Client: A tyrosine near the C-terminus of my target, Immunity protein 48 from Eubacteriales, sits in a cradle of heavy-chain residues from my antibody Fv.

The target is: MEVSEYFQAANYISDEIFRASKTDTSKMNEQEKQIMGAFCFGALNGYSLENRISTVQIQSAMIAILVQKLQYDPSVAAQFFDFLVKCAEKDYHPTMNVIIHRGVEGYYQLEDSNKLRENISYIHKMVKKYNK

The starting design is: VH: EVQLQESGPSLVKPSQTLSLTCSVTGDSVTSDFWSWIRKFPGNKLEYMGYIDYEGSSSYHPSLKSRISITRDTSKNQYYLQLNSVTTEDTATYYCASTSLDVWGAGTTVTVSS VL: DIVLTQSPATLSVTPGDSVSLSCRASQSIIINLHWYQQKSHESPRLLIKYASDLESGIPSRFSGSGSGTDFTLSINSVETEDFGMYFCQQDYDILGTFGGGTKLEIK

The two are predicted to dock like this:
Amino acid sequence: MEVSEYFQAANYISDEIFRASKTDTSKMNEQEKQIMGAFCFGALNGYSLENRISTVQIQSAMIAILVQKLQYDPSVAAQFFDFLVKCAEKDYHPTMNVIIHRGVEGYYQLEDSNKLRENISYIHKMVKKYNK
Amino acid sequence: EVQLQESGPSLVKPSQTLSLTCSVTGDSVTSDFWSWIRKFPGNKLEYMGYIDYEGSSSYHPSLKSRISITRDTSKNQYYLQLNSVTTEDTATYYCASTSLDVWGAGTTVTVSS
Amino acid sequence: DIVLTQSPATLSVTPGDSVSLSCRASQSIIINLHWYQQKSHESPRLLIKYASDLESGIPSRFSGSGSGTDFTLSINSVETEDFGMYFCQQDYDILGTFGGGTKLEIK
Repeated sequence: MEVSEYFQAANYISDEIFRASKTDTSKMNEQEKQIMGAFCFGALNGYSLENRISTVQIQSAMIAILVQKLQYDPSVAAQFFDFLVKCAEKDYHPTMNVIIHRGVEGYYQLEDSNKLRENISYIHKMVKKYNK
Repeated sequence: EVQLQESGPSLVKPSQTLSLTCSVTGDSVTSDFWSWIRKFPGNKLEYMGYIDYEGSSSYHPSLKSRISITRDTSKNQYYLQLNSVTTEDTATYYCASTSLDVWGAGTTVTVSS
Repeated sequence: DIVLTQSPATLSVTPGDSVSLSCRASQSIIINLHWYQQKSHESPRLLIKYASDLESGIPSRFSGSGSGTDFTLSINSVETEDFGMYFCQQDYDILGTFGGGTKLEIK
């Protein structure tokens, strides 16, 4: 797949996810950033199930999302990407694993903004249930 | 608000099975991930494992051969079972939400002959 | 396994002093480190999430910093209710390792 096509797809996917969340990314705390980063990572993996994408392309697109849309420092974004790869294994970090799998579902919901919003809202509610 | 309360025996003999109950009020046991943590004499804390909202459990590798975490949705409870205990299992046992922002009061269990 | 080493083991201070408690991880955990307080005969209480995010309801005299392997909990002007145990905990893998704790006690 051409680099420009993959980055265009990743930008579209992440933009629809952030639009559905209706959250100002500049005001997210770290927990919210990690949730949304994991969800986007899941959605990119959903896209990769239907498209041939190299590991380098997935990493490059995910780091771009983390830096440009979630305001991570590039070195932290690289470390967080490595963490997300580990979390793809269920037993490594079960909560993050659930979020990643919800992101895979989110890829198939991009054309149904109500379903996508409900999916994202569920994840935030699940993680922040006891927040006062 | 959400409250957690541990219950079970305070004394267990070596080689027996330790069984504890966590009662959840103010929320459903099926709507979160729920954990067991223990604190040894000397103030060392150990994360033991959790049960997820679907009823699947994951355990600390050092305990996985003898630990079981289960739940009963009709009673809104989840459980710890620790087999073949030794005096080294003497600790205060806590149930908690997996984010560790809500904790039970703790129950002290002594393993002694 | 990820090991968290807290220092000092005990810190004796007078109310009004400012203190720093250290937590060092055996490998990078990014900023996935949380701080807890446990007073005598009480359950642990979450103070700080993700190295520096103050939990709702926690006094602003508490703050956290650090990333990678080195983390610090700071208490500006210790109050009498702050004495007790302080634990760090990693949220990087399923082990959820706790540090050995620092006891904050009155001098």

What else forms the site?

Consultant: That is target Tyr130, numbering sequentially along each chain. The light chain meets target helices around Glu30, Gln34 and Phe83, and a loop carrying Tyr92 and His93. Every structure and outcome we discuss is a computed prediction, plausible but not verified by measurement. Each step edits the template, meaning the best design so far.

Client: Heavy-chain Asp101, in CDR-H3, rests against target Tyr130. What does p.Asp101Glu do?

Consultant: The ranking hardly moves, so the template stays. Glutamate touches target Lys132 instead, and heavy-chain Asp27 stops packing against target Lys129. The longer acid seems to shift contacts without net benefit.

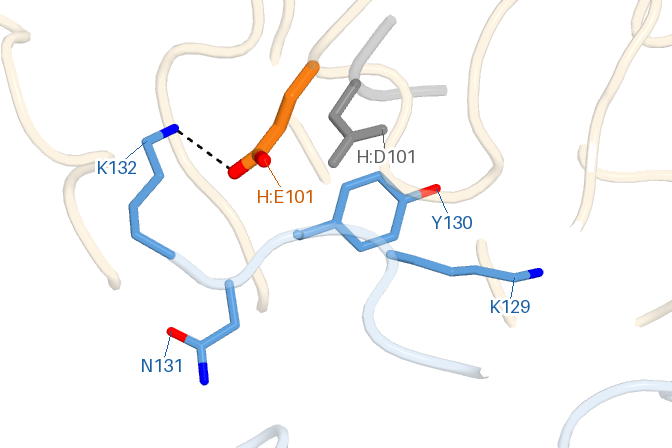
Heavy-chain p.Asp101Glu, with the old side chain gray, the new one orange, and target residues including Tyr130 and Lys132 blue. These views use one predicted model apiece and draw its polar contacts as dashes; the text counts only contacts that most of the models share.

Client: What about light-chain p.Asp53Glu? This CDR-L2 aspartate hydrogen-bonds to the backbone of target Glu30.

Consultant: The modelled interface improves, and this becomes the template. Glutamate keeps the bond and also lies against target Asn29 and Glu30. That added packing may outweigh the closeness of Glu30's like charge.

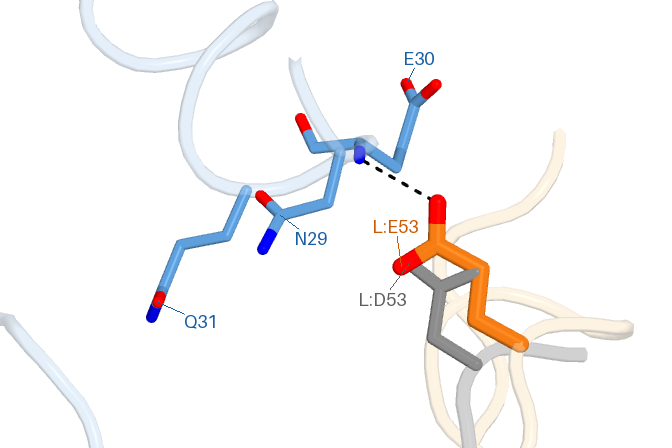
Light-chain p.Asp53Glu beside target Asn29, Glu30 and Gln31.

Client: In CDR-L3, light-chain Asp93 leans on target Tyr92. How does p.Asp93Trp fare?

Consultant: It ranks far lower and is dropped. The variant cannot be placed reliably on the target, so its contacts are unknown. A bulky indole replacing a small acid might disturb the loop's fit.

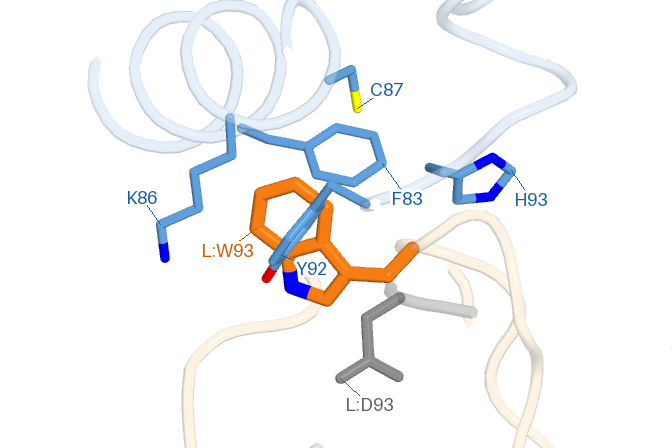
Light-chain p.Asp93Trp laid onto the template's pose, near target Phe83, Tyr92 and His93.

Client: Light-chain Ile31, in CDR-L1, touches target Glu30. What happens with p.Ile31Phe?

Consultant: This ranks higher and is carried forward. The ring keeps that contact and reaches target Tyr72 and Val76, while light-chain Tyr92 loses its hydrogen bond to target Lys86. A hydrophobic side chain without isoleucine's branch next to the backbone may sit more comfortably here; the extra contacts need not be the cause.

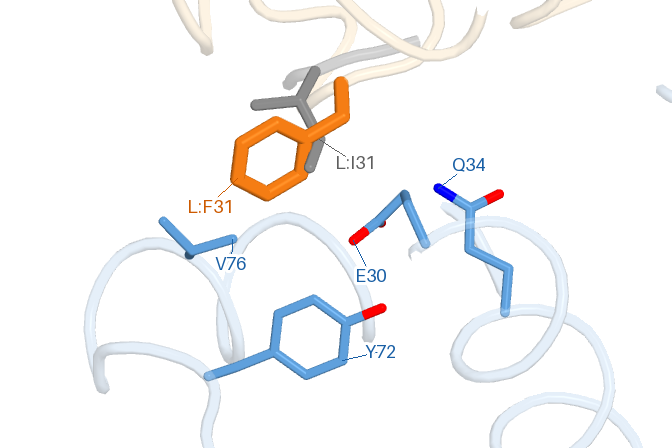
Light-chain p.Ile31Phe among target Glu30, Tyr72 and Val76.

Client: And p.Asn32Arg next door, where light-chain Asn32 hydrogen-bonds to target Gln34?

Consultant: The modelled interface deteriorates sharply, so asparagine stays. Arginine bonds to target Gln34 and His93 and presses against Phe83 and His93. Elsewhere, heavy-chain Phe33 gains target Tyr130, but heavy-chain Tyr53 loses target Met126 and light-chain Lys49 loses its bond to target Asn131. Accommodating a long, charged side chain may unsettle the wider interface.

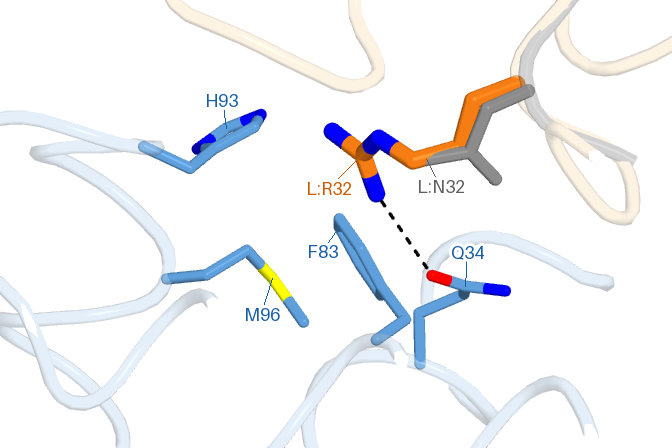
Light-chain p.Asn32Arg with target Gln34, Phe83 and His93.

Client: Heavy-chain Thr98, in CDR-H3, only grazes target Tyr130. What comes of p.Thr98Met?

Consultant: It ranks about level and is not kept. Methionine just brushes target Thr95. Light-chain Tyr92 regains its bond to target Lys86, while light-chain Lys49 loses its bond to target Asn131. Neither threonine nor methionine seems engaged enough to matter.

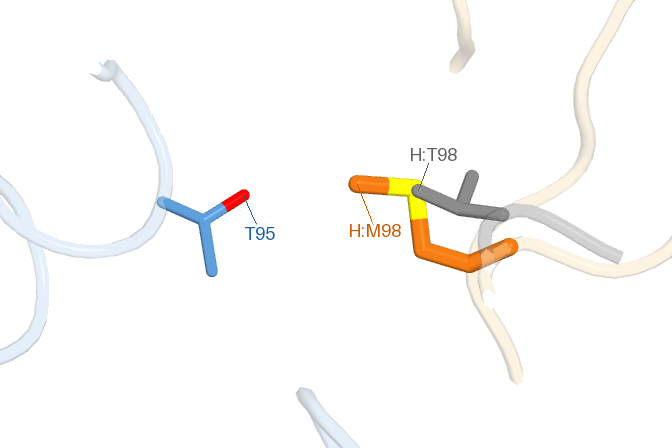
Heavy-chain p.Thr98Met near target Thr95, with the old binder laid onto the new pose.

Client: Back at light-chain Asn32 and its bond to target Gln34, what does p.Asn32Thr give?

Consultant: A far lower rank, leaving the template unchanged. Threonine touches target Phe83 but loses the Gln34 bond, although light-chain Glu53 gains one to the backbone of target Gln31. Since arginine bonds to Gln34 and also fares badly, this position probably needs asparagine's particular combination of size and hydrogen bonding.

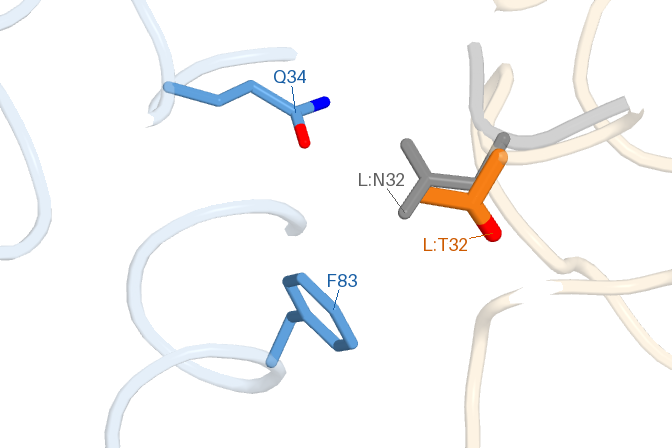
Light-chain p.Asn32Thr beside target Gln34 and Phe83.

Client: Light-chain Ile30, in CDR-L1, nestles against target Gln79, Phe80 and Phe83. How about p.Ile30Thr?

Consultant: The modelled interface deteriorates greatly, and isoleucine stays. Threonine retains only Gln79, though heavy-chain Val102 gains contact with target Tyr130. The smaller, more polar side chain likely gives up valuable hydrophobic packing against the phenylalanines.

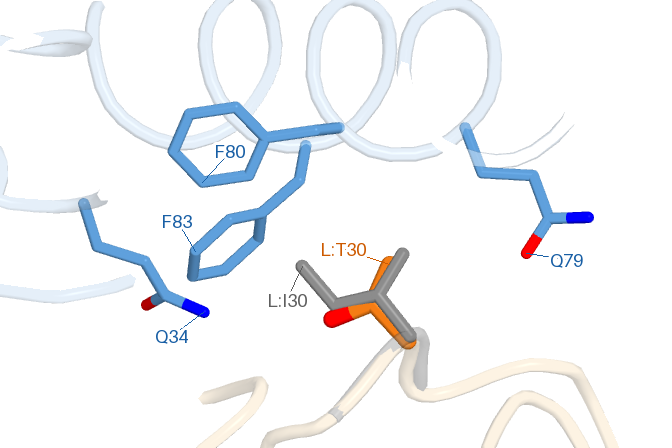
Light-chain p.Ile30Thr facing target Gln79, Phe80 and Phe83.

Client: What of light-chain p.Tyr50Ala? In the template, this CDR-L2 ring lies along target Glu30 and Gln31.

Consultant: That step ranks lower and is discarded. Alanine reaches only Glu30, while light-chain Tyr92 recovers its bond to target Lys86. A methyl group presumably covers too little of the helix.

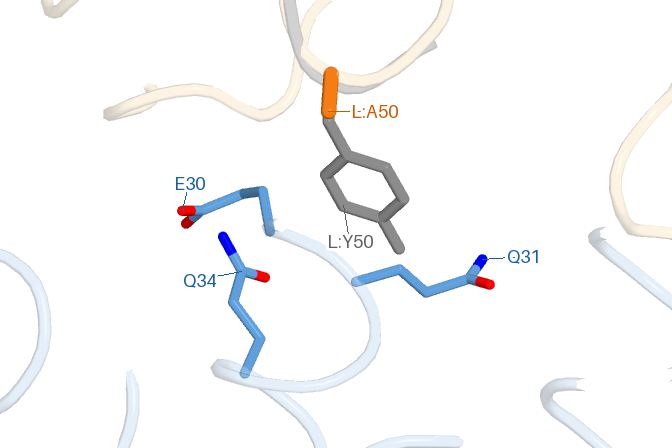
Light-chain p.Tyr50Ala with target Glu30, Gln31 and Gln34.

Client: Heavy-chain Asp32, in CDR-H1, currently has only glancing contact with target Lys129. Where does p.Asp32Gly land?

Consultant: It ranks higher and joins the template. Glycine merely skims target Tyr130, and light-chain Lys49 loses its bond to target Asn131. The contacts do not explain the gain; extra backbone freedom in the loop is one possibility.

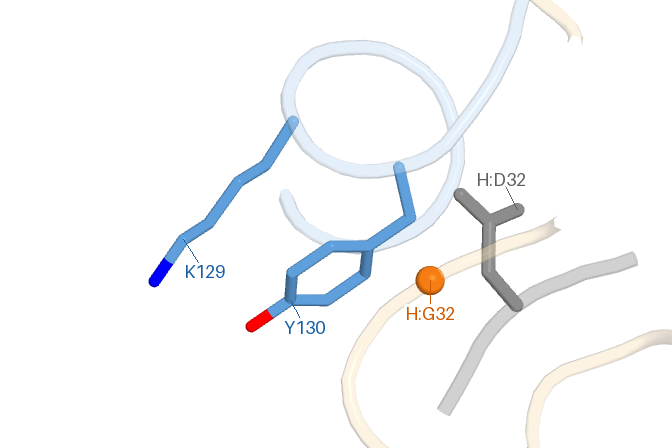
Heavy-chain p.Asp32Gly near target Lys129 and Tyr130.

Client: Its neighbor, heavy-chain Ser31, scarcely meets target Tyr130. What does p.Ser31Asp do?

Consultant: The rank is essentially unchanged, so serine stays. Aspartate forms salt bridges with target Lys125 and Lys128, and heavy-chain Asp27 also pairs with Lys128. Such pairs may only just repay the cost of taking charges out of water.

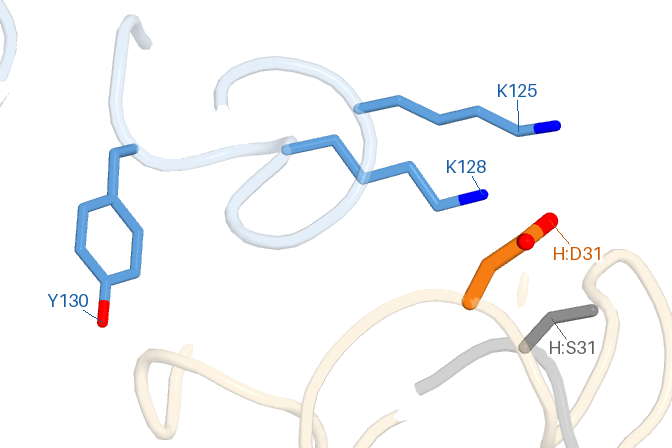
Heavy-chain p.Ser31Asp with target Lys125, Lys128 and Tyr130.

Client: Heavy-chain Tyr50, in CDR-H2, sits against target Pro94. How does p.Tyr50Gln compare?

Consultant: The modelled interface improves, giving a new template. Glutamine hydrogen-bonds to target Thr95. Heavy-chain Ser31 and Ser56 gain bonds to target Lys129 and Lys90 respectively, and heavy-chain Phe33 meets target Val98. A slimmer, polar side chain may let the surrounding loops settle closer.

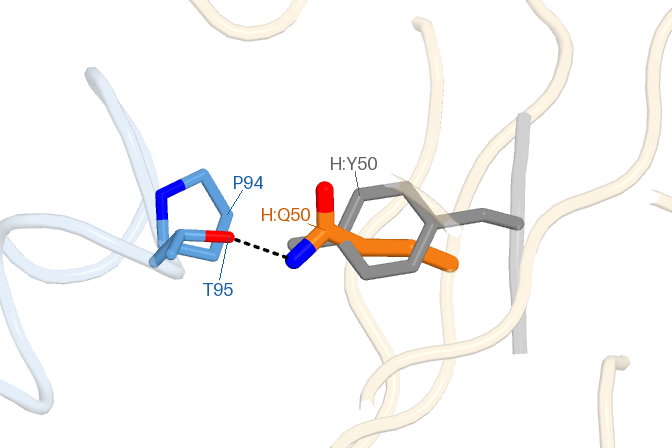
Heavy-chain p.Tyr50Gln beside target Pro94 and Thr95.

Client: Light-chain Glu53 touches target Asn29 and Glu30, bonding to the latter's backbone. What follows from p.Glu53Thr?

Consultant: The two rank about equally, and glutamate remains. Threonine keeps only the Asn29 contact, while light-chain Lys49 gains a bond to target Gln31. Packing against Asn29, which the original aspartate lacks, may matter more than charge or the backbone bond.

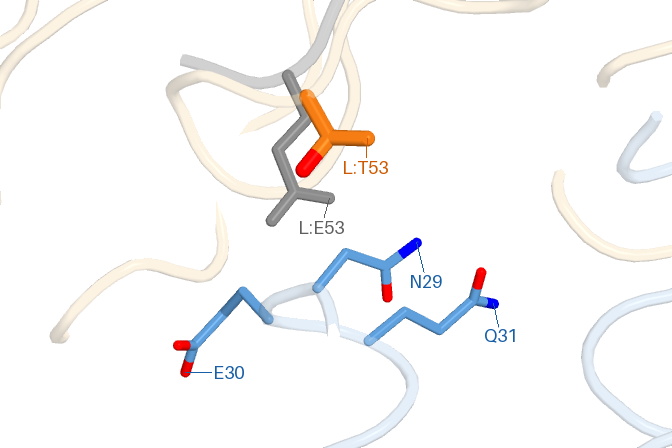
Light-chain p.Glu53Thr near target Asn29, Glu30 and Gln31.

Client: Heavy-chain Ser31 now touches target Met126 and hydrogen-bonds to target Lys129. What does p.Ser31Asp do in this setting?

Consultant: The modelled interface holds steady, and the edit is not adopted. Aspartate keeps Met126 and makes a salt bridge with Lys129, apparently an even trade for serine's hydrogen bond.

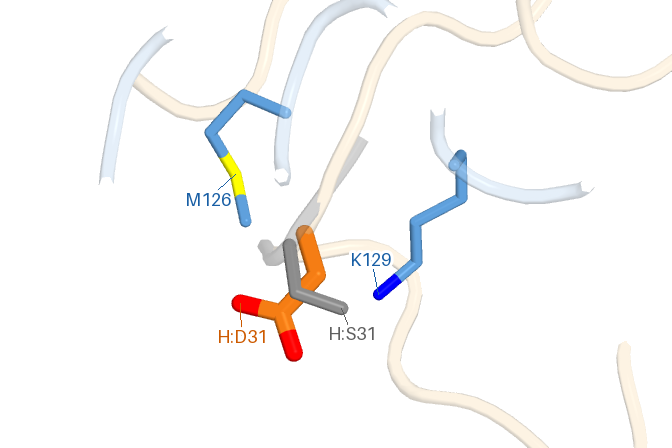
Heavy-chain p.Ser31Asp beside target Met126 and Lys129.

Client: Light-chain Phe31 contacts target Glu30, Tyr72 and Val76. What about p.Phe31Leu?

Consultant: There is little to choose between them, so phenylalanine stays. Leucine touches only Glu30, suggesting that Tyr72 and Val76 are dispensable. Isoleucine makes that same contact yet ranks below phenylalanine in an earlier template, so side-chain shape may count for more than reach.

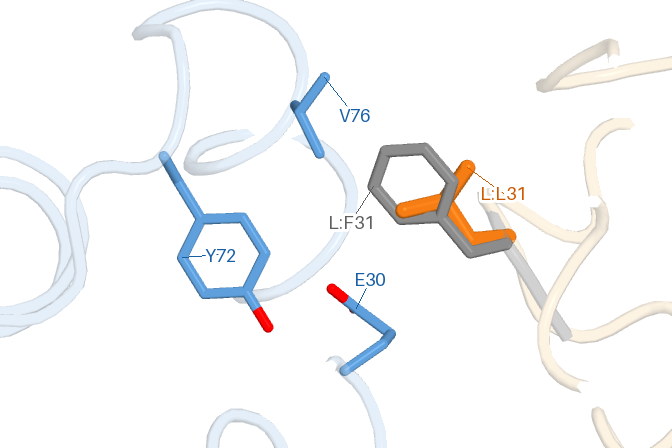
Light-chain p.Phe31Leu among target Glu30, Tyr72 and Val76.

Client: Which design is best overall?

Consultant: The one carrying heavy-chain p.Asp32Gly/p.Tyr50Gln and light-chain p.Ile31Phe/p.Asp53Glu. It ranks far higher than the start, and its interface is confidently predicted.

Its sequence is: VH: EVQLQESGPSLVKPSQTLSLTCSVTGDSVTSGFWSWIRKFPGNKLEYMGQIDYEGSSSYHPSLKSRISITRDTSKNQYYLQLNSVTTEDTATYYCASTSLDVWGAGTTVTVSS VL: DIVLTQSPATLSVTPGDSVSLSCRASQSIIFNLHWYQQKSHESPRLLIKYASELESGIPSRFSGSGSGTDFTLSINSVETEDFGMYFCQQDYDILGTFGGGTKLEIK

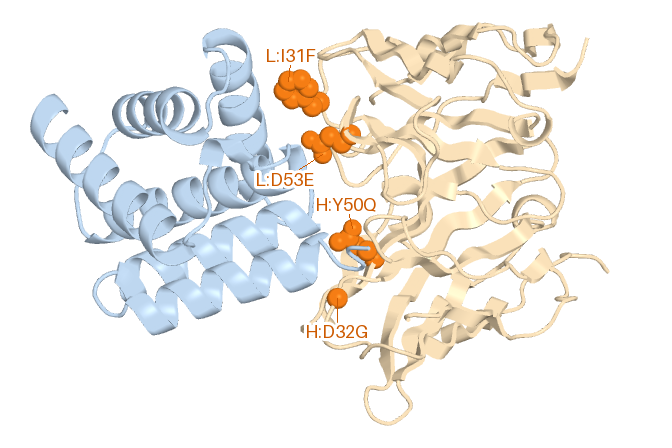
The whole final complex, with the target pale blue, the binder pale orange, and side chains that differ from the start as orange spheres.

Client: So what does this target want from a binder?

Consultant: The predictions most clearly favor keeping the light-chain core: hydrophobic Ile30 against target Phe80 and Phe83, the compact amide of Asn32 bonded to target Gln34, and aromatic Tyr50 over target Glu30 and Gln31. Light-chain position 31 accepts phenylalanine or leucine, and position 53 glutamate or threonine.

On the heavy chain, they favor glycine at 32 and glutamine at 50, facing target Thr95. Heavy-chain Val2, Ser97, Asp101 and Val102 cradle target Tyr130, while heavy-chain Phe33 and Tyr53 cover target Val98 and Met126, though most of these positions are untested.

They argue against shrinking light-chain Ile30 to threonine or Tyr50 to alanine, against arginine or threonine at light-chain 32, and against tryptophan at light-chain 93. Extra salt bridges to the target's C-terminal lysines bring no clear predicted gain.